# A Nanobody Paratope on Pantoate–Beta-Alanine Ligase: Mutations at the CDR Surface

## The starting design and how it sits

The target is a chain, possibly a single domain, of pantoate–beta-alanine ligase from Bacillaceae, an enzyme that makes pantothenate (vitamin B5). The binder is a nanobody. All structures and outcomes below come from a structure prediction model, not from measurement, and may not reflect real binding. Residues are numbered sequentially along each chain as shown, so nanobody positions may differ from those of standard antibody schemes.

Target sequence: MIENLNFPTVLRPIPTVREPEDLAKSSRNVNLSEQERQEAPLIYRALTEAKAMMEQGKRDQQAILAHVQSVIHQSQHAEIDYIELLSYPQLEALPTLKGQVILACAVKFERVRLIDNVLVDL

Starting nanobody sequence: QVQLVESGGGLVQAGGSLRLSCAASGITGRILLMAWYRQDPGKQRALVARISAAGRTYYDDSVKGRFTISRDNAKNTVHLQMNSLKPEDTAVYYCNAEEVGAHDDYWGQGTQVTVSS

Structure prediction before any mutation:
């Protein structure tokens, strides 16, 4: 029984093609209303601010997730579908933030659901 | 390319059970989320249940206590056990998957569930 568990497969997110508003490129962007399109960049901003918090030493998961929620809730139209903070690449719940983690979210607008994520090395 | 294939739909009497299955193939990364949606004639697709890679689940209020979502991460499969079926559960059910790093999700072709009274 030989498992290649020590082979480091770094499952990095594929680089996102970003529109000028820091909006993840997606076939669904055409379904956003103009006001929703102006608000959608809050998703990427929320994730990158939370990444910066963790890079600066923040380890309180509740506070990190609350920050993501507060930034996205600046949109009048966004409904948070999920926010997940998991080990990477294992995608397991983390009782303590350590190692490589992924912060992912999905946000619903009236006719479209947007997905984004960031990878953080701790 | 990623493909999702549903099975297990069909005709059942009210109060009965069905188990839906969905297998994902062509996956190059890890699947973060798998879900079941359903679509009534003339309406938009609605989330029924979702499960993350870590096992965290969500259910629409209309199915809580009757439906159970589960997944097998090694096989990239998701299941929906549907118990105590009602005529209102009649719909086309779609499998959905979100791959890590992708900004679009993937959809199956759908499977019909018909619950007769």
């Amino acid at each position: 029984m030989i498992e290649n568990l020590n082979f480091p497969t770094v499952l990095r997110p594929i680089p996102t093609v970003r529109e000028p508003e820091d909006l993840a490129k997606s076939s669904r962007n055409v379904n956003l209303s103009e006001q929703e399109r102006q608000e959608a960049p809050l998703i990427y901003r929320a994730l990158t601010e939370a990444k910066a918090m963790m890079e600066q030493g923040k380890r309180d998961q509740q506070a990190i997730l609350a920050h993501v929620q507060s930034v996205i809730h600046q949109s009048q139209h966004a409904e948070i579908d999920y926010i997940e903070l998991l080990s990477y690449p294992q995608l397991e719940a983390l009782p303590t933030l350590k190692g490589q983690v992924i912060l992912a979210c999905a946000v619903k607008f009236e006719r479209v659901r947007l997905i984004d994520n960031v990878l953080v090395d701790l | 390319q990623v493909q999702l294939v549903e099975s297990g739909g069909g005709l059942v009497q009210a109060g009965g059970s069905l188990r839906l299955s969905c297998a994902a193939s062509g996956i190059t990364g890890r699947i973060l989320l798998m879900a079941w949606y359903r679509q009534d004639p003339g309406k938009q697709r609605a989330l029924v249940a979702r499960i993350s890679a870590a096992g965290r689940t969500y259910y629409d209020d209309s199915v809580k206590g009757r439906f159970t979502i589960s997944r097998d991460n090694a096989k990239n499969t998701v299941h929906l056990q549907m118990n105590s079926l009602k005529p209102e559960d009649t719909a086309v059910y779609y499998c959905n998957a979100e791959e890590v790093g992708a900004h679009d999700d993937y959809w199956g072709q759908g499977t019909q569930v018909t619950v007769s009274s």

In the starting model, all three CDRs meet a surface of target strands edged by loops. From CDR1, binder R30 hydrogen-bonds to the backbone of target P89 and Q90 and lies against L91, while L33 rests on target Y82. In CDR2, binder R50 pairs with target D81 and R56 with target E84; the small A53 and A54 sit against target L91 and E92. CDR3 mixes charge and grease. Binder E98 and D105 both form salt bridges with target R113, D105 also reaches target R28, and V100 nestles among target Y88, L91 and I102.

The target therefore offers acidic spots (D81, E84), basic spots (R28, R113) and a hydrophobic patch around Y82, L91, I102 and I115. Each round below tests one or more mutations against the best design so far, which at first is the starting design.

## Round 1: A53W

A53W replaces a small CDR2 alanine, which touches target L91, with the largest aromatic side chain. In silico, the mutant performs about level with the starting design, which stays the best design so far. W53 finds no steady partner on the target. The binder also shifts, and the neighbouring contacts of A54 with target E92 and R56 with target E84 disappear. A plausible reading is that the bulky ring is not accommodated in this setting, though the near-equal outcome suggests that the shifted pose costs little.

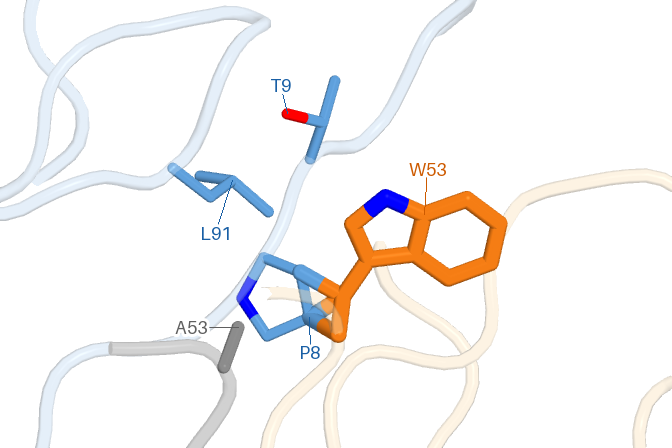
Close-up of A53W, with the old side chain in gray, the new one in orange and target residues P8, T9 and L91 in blue. Here and below, any dashes link polar atoms that lie close in one sampled model; only those that persist from model to model count as bonds in the text.

## Round 2: R56S

Binder R56, in CDR2, lies along target E84 and forms a salt bridge with it. R56S swaps this long, positive side chain for a short, neutral one. The mutant again roughly matches the best design so far in silico, and the starting design is kept. S56 only grazes target E84, and the pose shifts. Serine cannot replace the lost charge pairing, so the small effect suggests that this salt bridge contributes little to the predicted binding here.

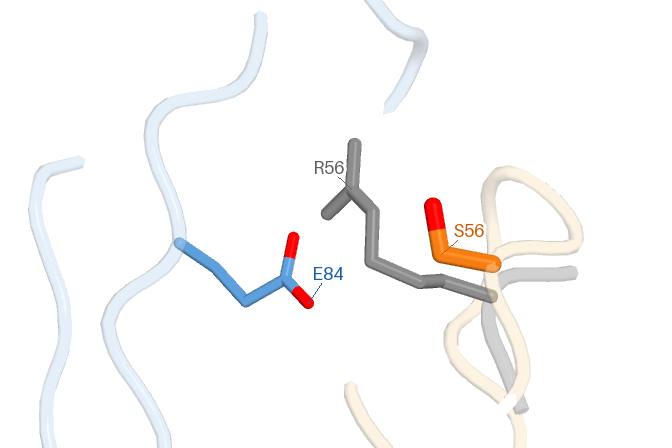
Close-up of R56S beside target residue E84.

## Round 3: L32F

L32 belongs to CDR1 and makes light contact with a hydrophobic group on the target: Y82, L86, L91 and A104. L32F keeps the greasy character but adds an aromatic ring. The mutant underperforms the best design so far in silico and is set aside. The model no longer places the binder with confidence, so there are no new contacts to interpret. The larger ring may be too bulky for this spot, but that remains an inference from size alone.

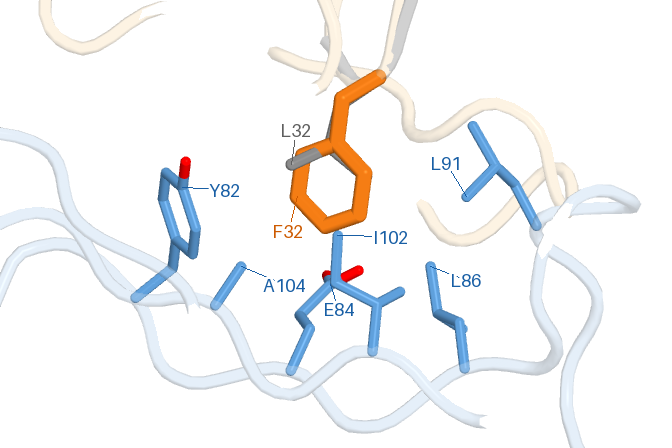
Close-up of L32F among target residues Y82, E84, L86, L91, I102 and A104.

## Round 4: A53G/A54M

Two adjacent CDR2 residues change together. A53 touches target L91 and becomes glycine, with no side chain to offer; A54 touches target E92 and becomes the long, hydrophobic methionine. The pair underperforms in silico, leaving the starting design in place. Once more the binding pose is uncertain. A greasy methionine seems a poor partner for the charged E92, and glycine gives up contact with L91, but the round cannot say which mutation does the harm.

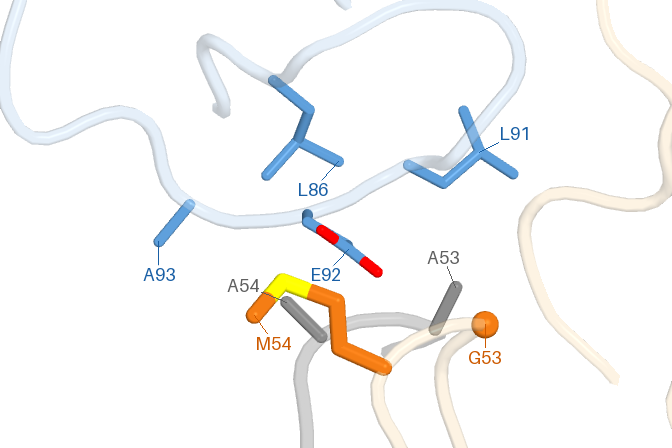
Close-up of A53G/A54M near target residues L86, L91, E92 and A93.

## Round 5: L33V/G101M

L33, in CDR1, rests on target Y82. G101, in CDR3, comes only lightly near target N117. L33V trims one hydrophobic side chain, while G101M adds a long, flexible one. Together they outperform the starting design in silico, and both are carried forward in a new best design so far. V33 still rests on target Y82, and M101 now lies against target N117 and L119. The added hydrophobic contact with L119 is a likely source of the gain, although the two mutations are not tested apart.

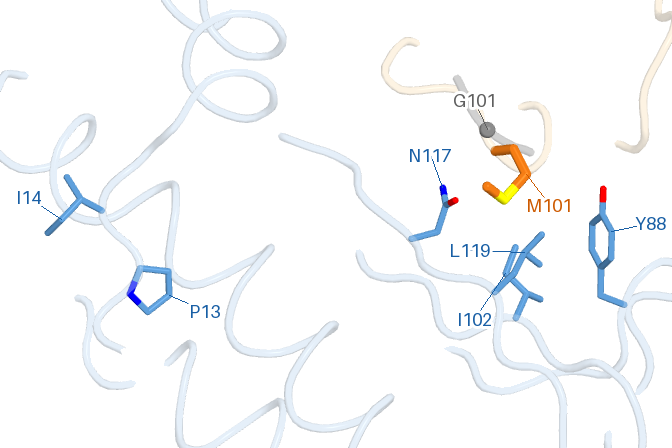
Close-up of G101M with target residues P13, I14, Y88, I102, N117 and L119.

## Round 6: L32V/R50K

L32 now sits against target L91. R50 lies over target D81 and Y82, forming a salt bridge with D81 and a hydrogen bond to its backbone. L32V shortens the first side chain; R50K keeps the second one's positive charge but changes its shape and hydrogen-bonding group. The double mutant far underperforms the best design so far in silico and is not kept. No dependable pose remains. Lysine can still pair with an acid, so charge alone may not be enough at position 50, but the loss of size at L32 may be equally to blame.

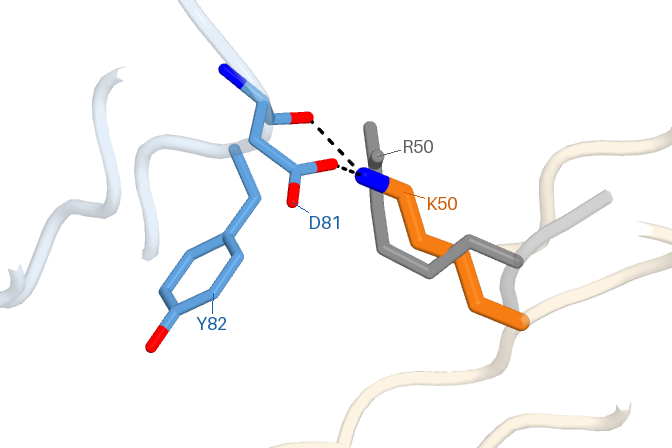
Close-up of R50K beside target residues D81 and Y82.

## Round 7: A53W

A53W returns, now alongside V33 and M101. As before, the alanine it replaces touches target L91. This time the mutant underperforms the best design so far in silico, and A53 is retained. W53 does engage the target, lying on L91 and hydrogen-bonding to the backbone of Q90, and M101 gains contact with target I102. Meanwhile, binder R50 loses its packing against target Y82. The tryptophan's own contacts look favourable, so they do not explain the poorer result; the disturbance at R50 may be part of the cost.

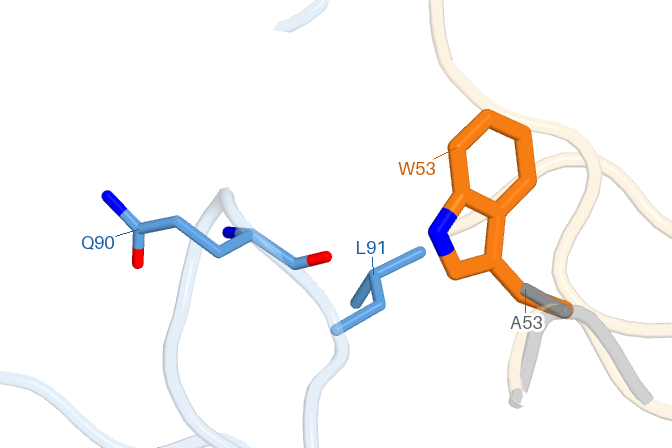
Close-up of A53W with target residues Q90 and L91, the old binder laid onto the new pose.

## Round 8: R56Q/D104Y

Both mutations remove a charge. R56 forms a salt bridge with target E84, and D104, in CDR3, forms one with target R28. R56Q substitutes a neutral polar side chain, and D104Y a large aromatic one. The pair underperforms in silico, so neither is carried forward. Q56 scarcely meets target E84, Y104 makes only slight contact with target I115, and M101 loses its contact with N117. Losing two opposite-charge pairings is a reasonable explanation, with the share of each left open.

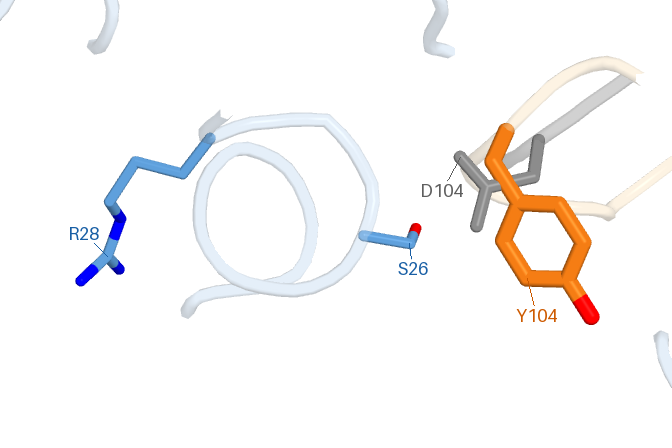
Close-up of D104Y near target residues S26 and R28.

## Round 9: S52F

S52 is a small, polar CDR2 residue that just brushes target E84. S52F turns it into a broad aromatic. The mutant outperforms the best design so far in silico, and F52 joins V33 and M101 in the new best. The ring lies across target Y82 and E84. Elsewhere, M101 reaches target I102 and the backbone of A102 hydrogen-bonds to target N117, while R50 gives up packing on Y82 and comes near the like-charged R113. The likely benefit is aromatic and hydrophobic contact with Y82, where serine had little to offer.

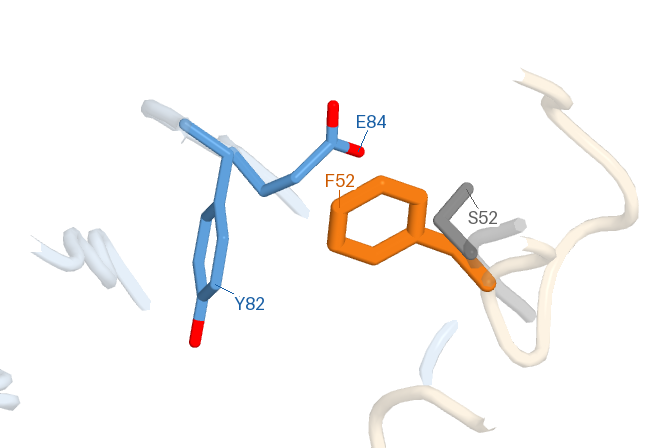
Close-up of S52F over target residues Y82 and E84.

## Round 10: R30K/H103T

R30, in CDR1, hydrogen-bonds to the backbone of target P89 and Q90. H103, in CDR3, hydrogen-bonds to the backbone of target I115 and rests on D116. R30K preserves the positive charge, whereas H103T installs a smaller polar residue. In silico the double mutant is on a par with the best design so far, which remains unchanged. K30 keeps the link to P89 and lies on L91; T103 moves to target T16. Retained charge at position 30 probably helps the interface tolerate the exchange.

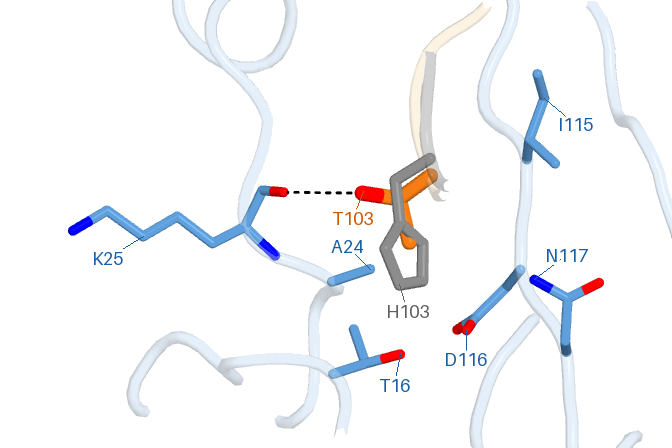
Close-up of H103T with target residues T16, A24, K25, I115, D116 and N117.

## Round 11: F52L/R56G/A102G

Three contacts are altered at once. F52 covers target Y82 and E84, R56 forms a salt bridge with E84, and the backbone of A102 hydrogen-bonds to target N117. The mutations replace them with leucine, glycine and glycine. The triple mutant underperforms in silico, and all three original residues stay. L52 still covers Y82 and E84, but G56 and G102 have no steady partner. The pose shifts, and contacts from R30 to Q90 and from A54 to E92 vanish. Combined loss of charge and side-chain bulk may explain the decline, but no single mutation can be blamed.

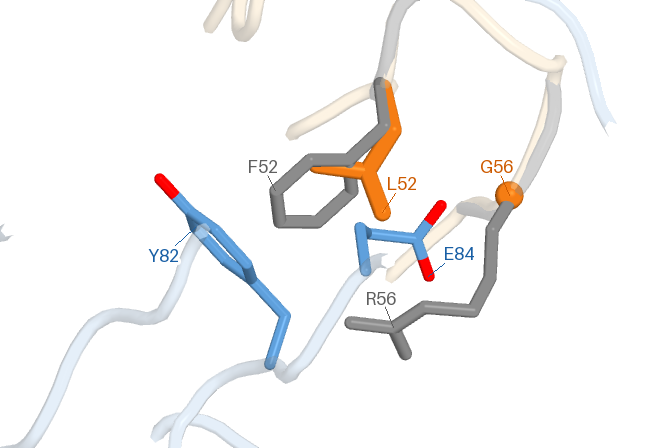
Close-up of F52L/R56G near target residues Y82 and E84, the old binder laid onto the new pose.

## Round 12: H103T

H103T is now tested alone. The histidine it removes bonds to the backbone of target I115 and lies on D116. In silico, the mutant neither gains nor loses appreciably against the best design so far, so H103 is kept. T103 settles against target A24 instead. Since the predicted outcome hardly changes when these contacts are exchanged, the histidine does not appear essential.

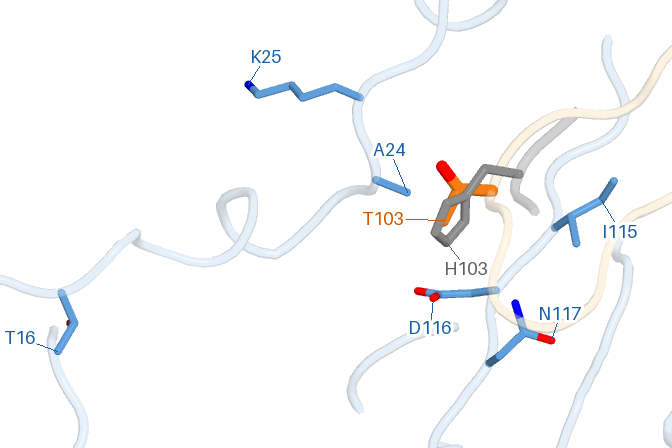
Close-up of H103T with target residues T16, A24, K25, I115, D116 and N117.

## Round 13: V100Y

V100 is a compact CDR3 residue held against target Y88 and L91. V100Y introduces a much larger aromatic side chain with a polar hydroxyl. The mutant far underperforms the best design so far in silico, and valine remains. Y100 hydrogen-bonds to target Y88 and touches both Y88 and I102, but its contact with L91 is gone. The new contacts alone do not account for so large a drop; tyrosine's extra bulk may fit this hydrophobic site poorly.

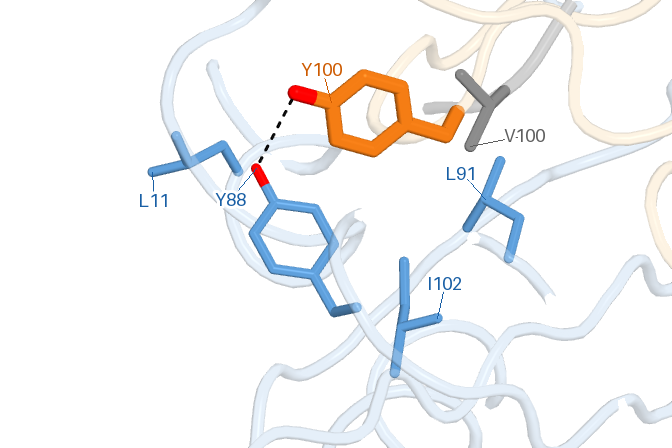
Close-up of V100Y among target residues L11, Y88, L91 and I102.

## Round 14: A53W

A53W is tried once more, now with F52 beside it. A53 touches target L91, as in the earlier rounds. Here the mutant outperforms the best design so far in silico, and W53 is carried forward with V33, M101 and F52. W53 also lies on L91, offering a much larger hydrophobic surface than alanine. Its value evidently depends on its surroundings, and the neighbouring F52 may help make the site receptive.

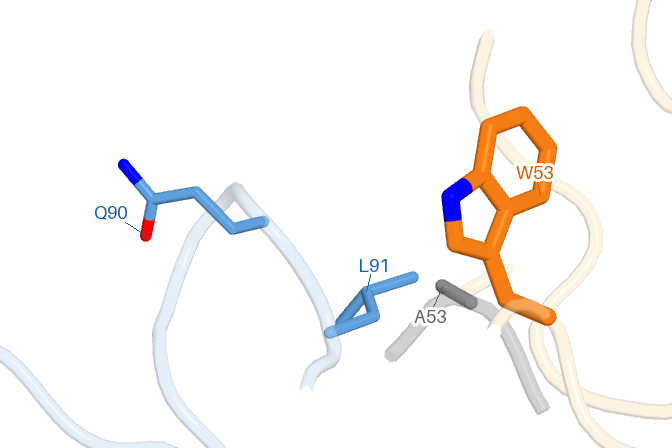
Close-up of A53W with target residues Q90 and L91.

## Round 15: V33A

V33 makes slight contact with target Y82, and V33A shortens it further. The mutant far underperforms in silico, so valine stays. A33 has no steady target contact. New contacts arise elsewhere, including hydrogen bonds from Q44 to the backbone of target E110 and from H103 to T16, yet they do not compensate. Lost hydrophobic volume near Y82 is the simplest inference, though the faint original contact does not explain the scale of the fall.

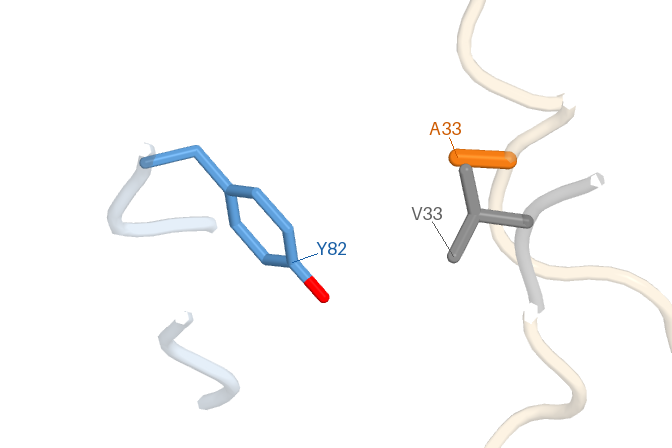
Close-up of V33A beside target residue Y82.

## Round 16: D105V

D105, in CDR3, forms a salt bridge with target R113 and lies on I115. D105V removes the negative charge while keeping a modest side chain. The mutant underperforms the best design so far in silico, and the aspartate is retained. V105 still touches I115, but R113 loses its acidic partner here. The pose shifts: W53 and H103 gain hydrogen bonds, while M101 loses contact with I102 and N117. The missing charge pairing is the likeliest cause.

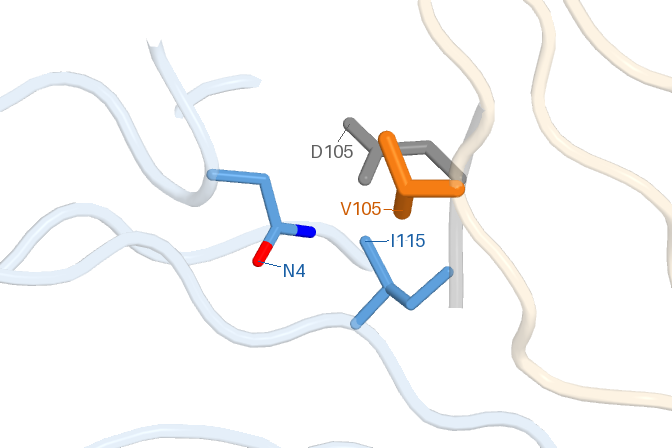
Close-up of D105V near target residues N4 and I115, the old binder laid onto the new pose.

## Round 17: V33T/R50S/D104N

V33 lightly touches target Y82, R50 is paired with target D81, and D104 makes slight contact with I115. The mutations bring in threonine, serine and asparagine, all uncharged and polar. Together they far underperform in silico and are discarded. The model offers no reliable placement. Loss of the positive charge facing D81 is a plausible contributor, but the three effects cannot be separated.

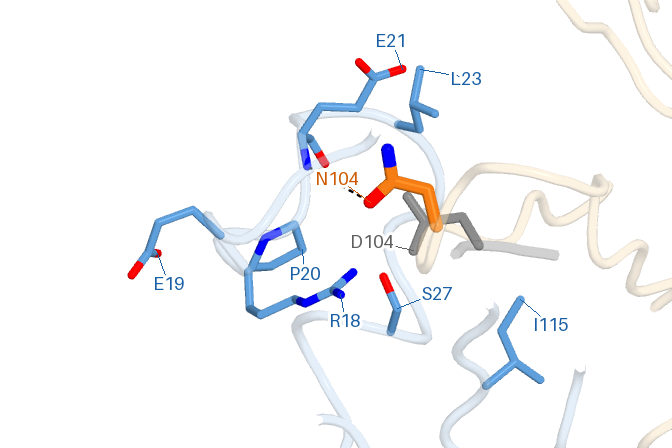
Close-up of D104N near target residues R18, E19, P20, E21, L23, S27 and I115.

## Round 18: Y58D/E98V/H103T

Y58, in CDR2, has no steady target contact. E98 bonds to target Y82, forms a salt bridge with R113 and lies on I115, while H103 hydrogen-bonds to D116. Y58D adds a negative charge, E98V removes one, and H103T shortens a polar side chain. The trio outperforms the best design so far in silico, and all three mutations are carried forward. D58 still touches nothing, V98 rests on I115, and T103 makes only slight contact with I115 and D116. Y37 now hydrogen-bonds to R113, Q44 to the backbone of E110, and R50 regains Y82. Valine may suit greasy I115 better than a charged glutamate, but the credit remains shared.

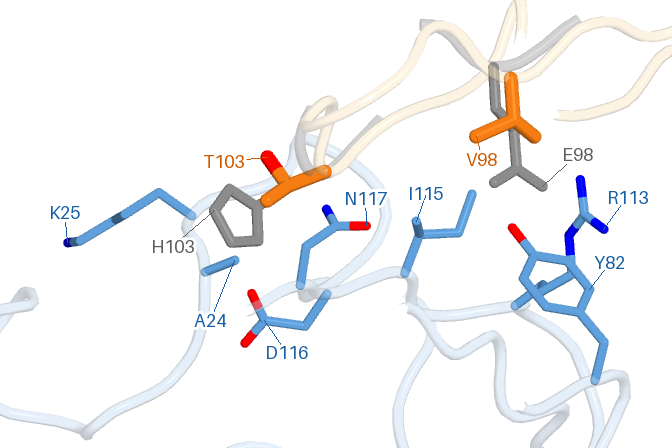
Close-up of E98V/H103T with target residues A24, K25, Y82, R113, I115, D116 and N117.

## The final design

The Round 18 design is the best overall, and far outperforms the starting design in silico. It carries L33V, S52F, A53W, Y58D, E98V, G101M and H103T.

Final nanobody sequence: QVQLVESGGGLVQAGGSLRLSCAASGITGRILVMAWYRQDPGKQRALVARIFWAGRTDYDDSVKGRFTISRDNAKNTVHLQMNSLKPEDTAVYYCNAVEVMATDDYWGQGTQVTVSS

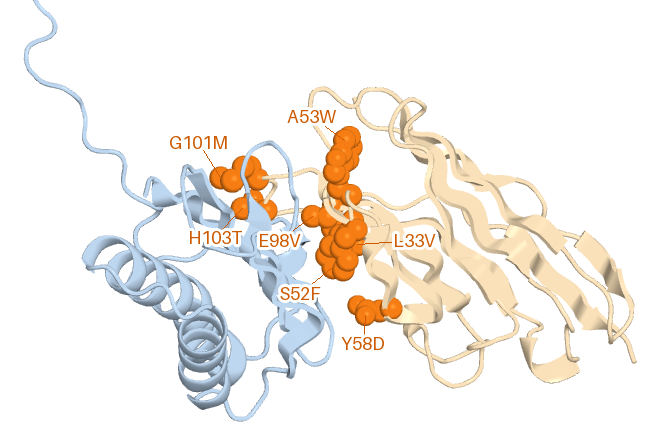
The whole final complex, with the target in pale blue, the binder in pale orange and the side chains that differ from the start shown as orange spheres.

## What this target wants from a binder

The predictions favor a hydrophobic centre held in place by matched charges. Around target Y82 and L91, they favor leucine at binder position 32, valine at 33 and compact valine at 100. Phenylalanine at 52 suits Y82, and tryptophan at 53 can cover L91, but its benefit appears only after F52 is present. Methionine at 101 reaches I102, N117 and L119, although its initial gain came together with L33V.

Charge matters most clearly at D105, which faces target R28 and R113; losing it alone lowers the predicted outcome. Arginine at 50 is favored opposite D81, and aspartate at 104 can pair with R28, but both were changed only in combination with other residues. R56 pairs with E84 yet tolerates serine in the starting design. Position 30 appears to accept either arginine or lysine, and position 103 either histidine or threonine.

The predictions advise against enlarging L32 or V100, shrinking V33 to alanine, or stripping the charge from D105. They also give reason for caution with glycine at 53 combined with methionine at 54, and with replacing several charged contacts at once. Valine at 98 is compatible with the best predicted interface, but its separate contribution, like that of D58, remains unresolved.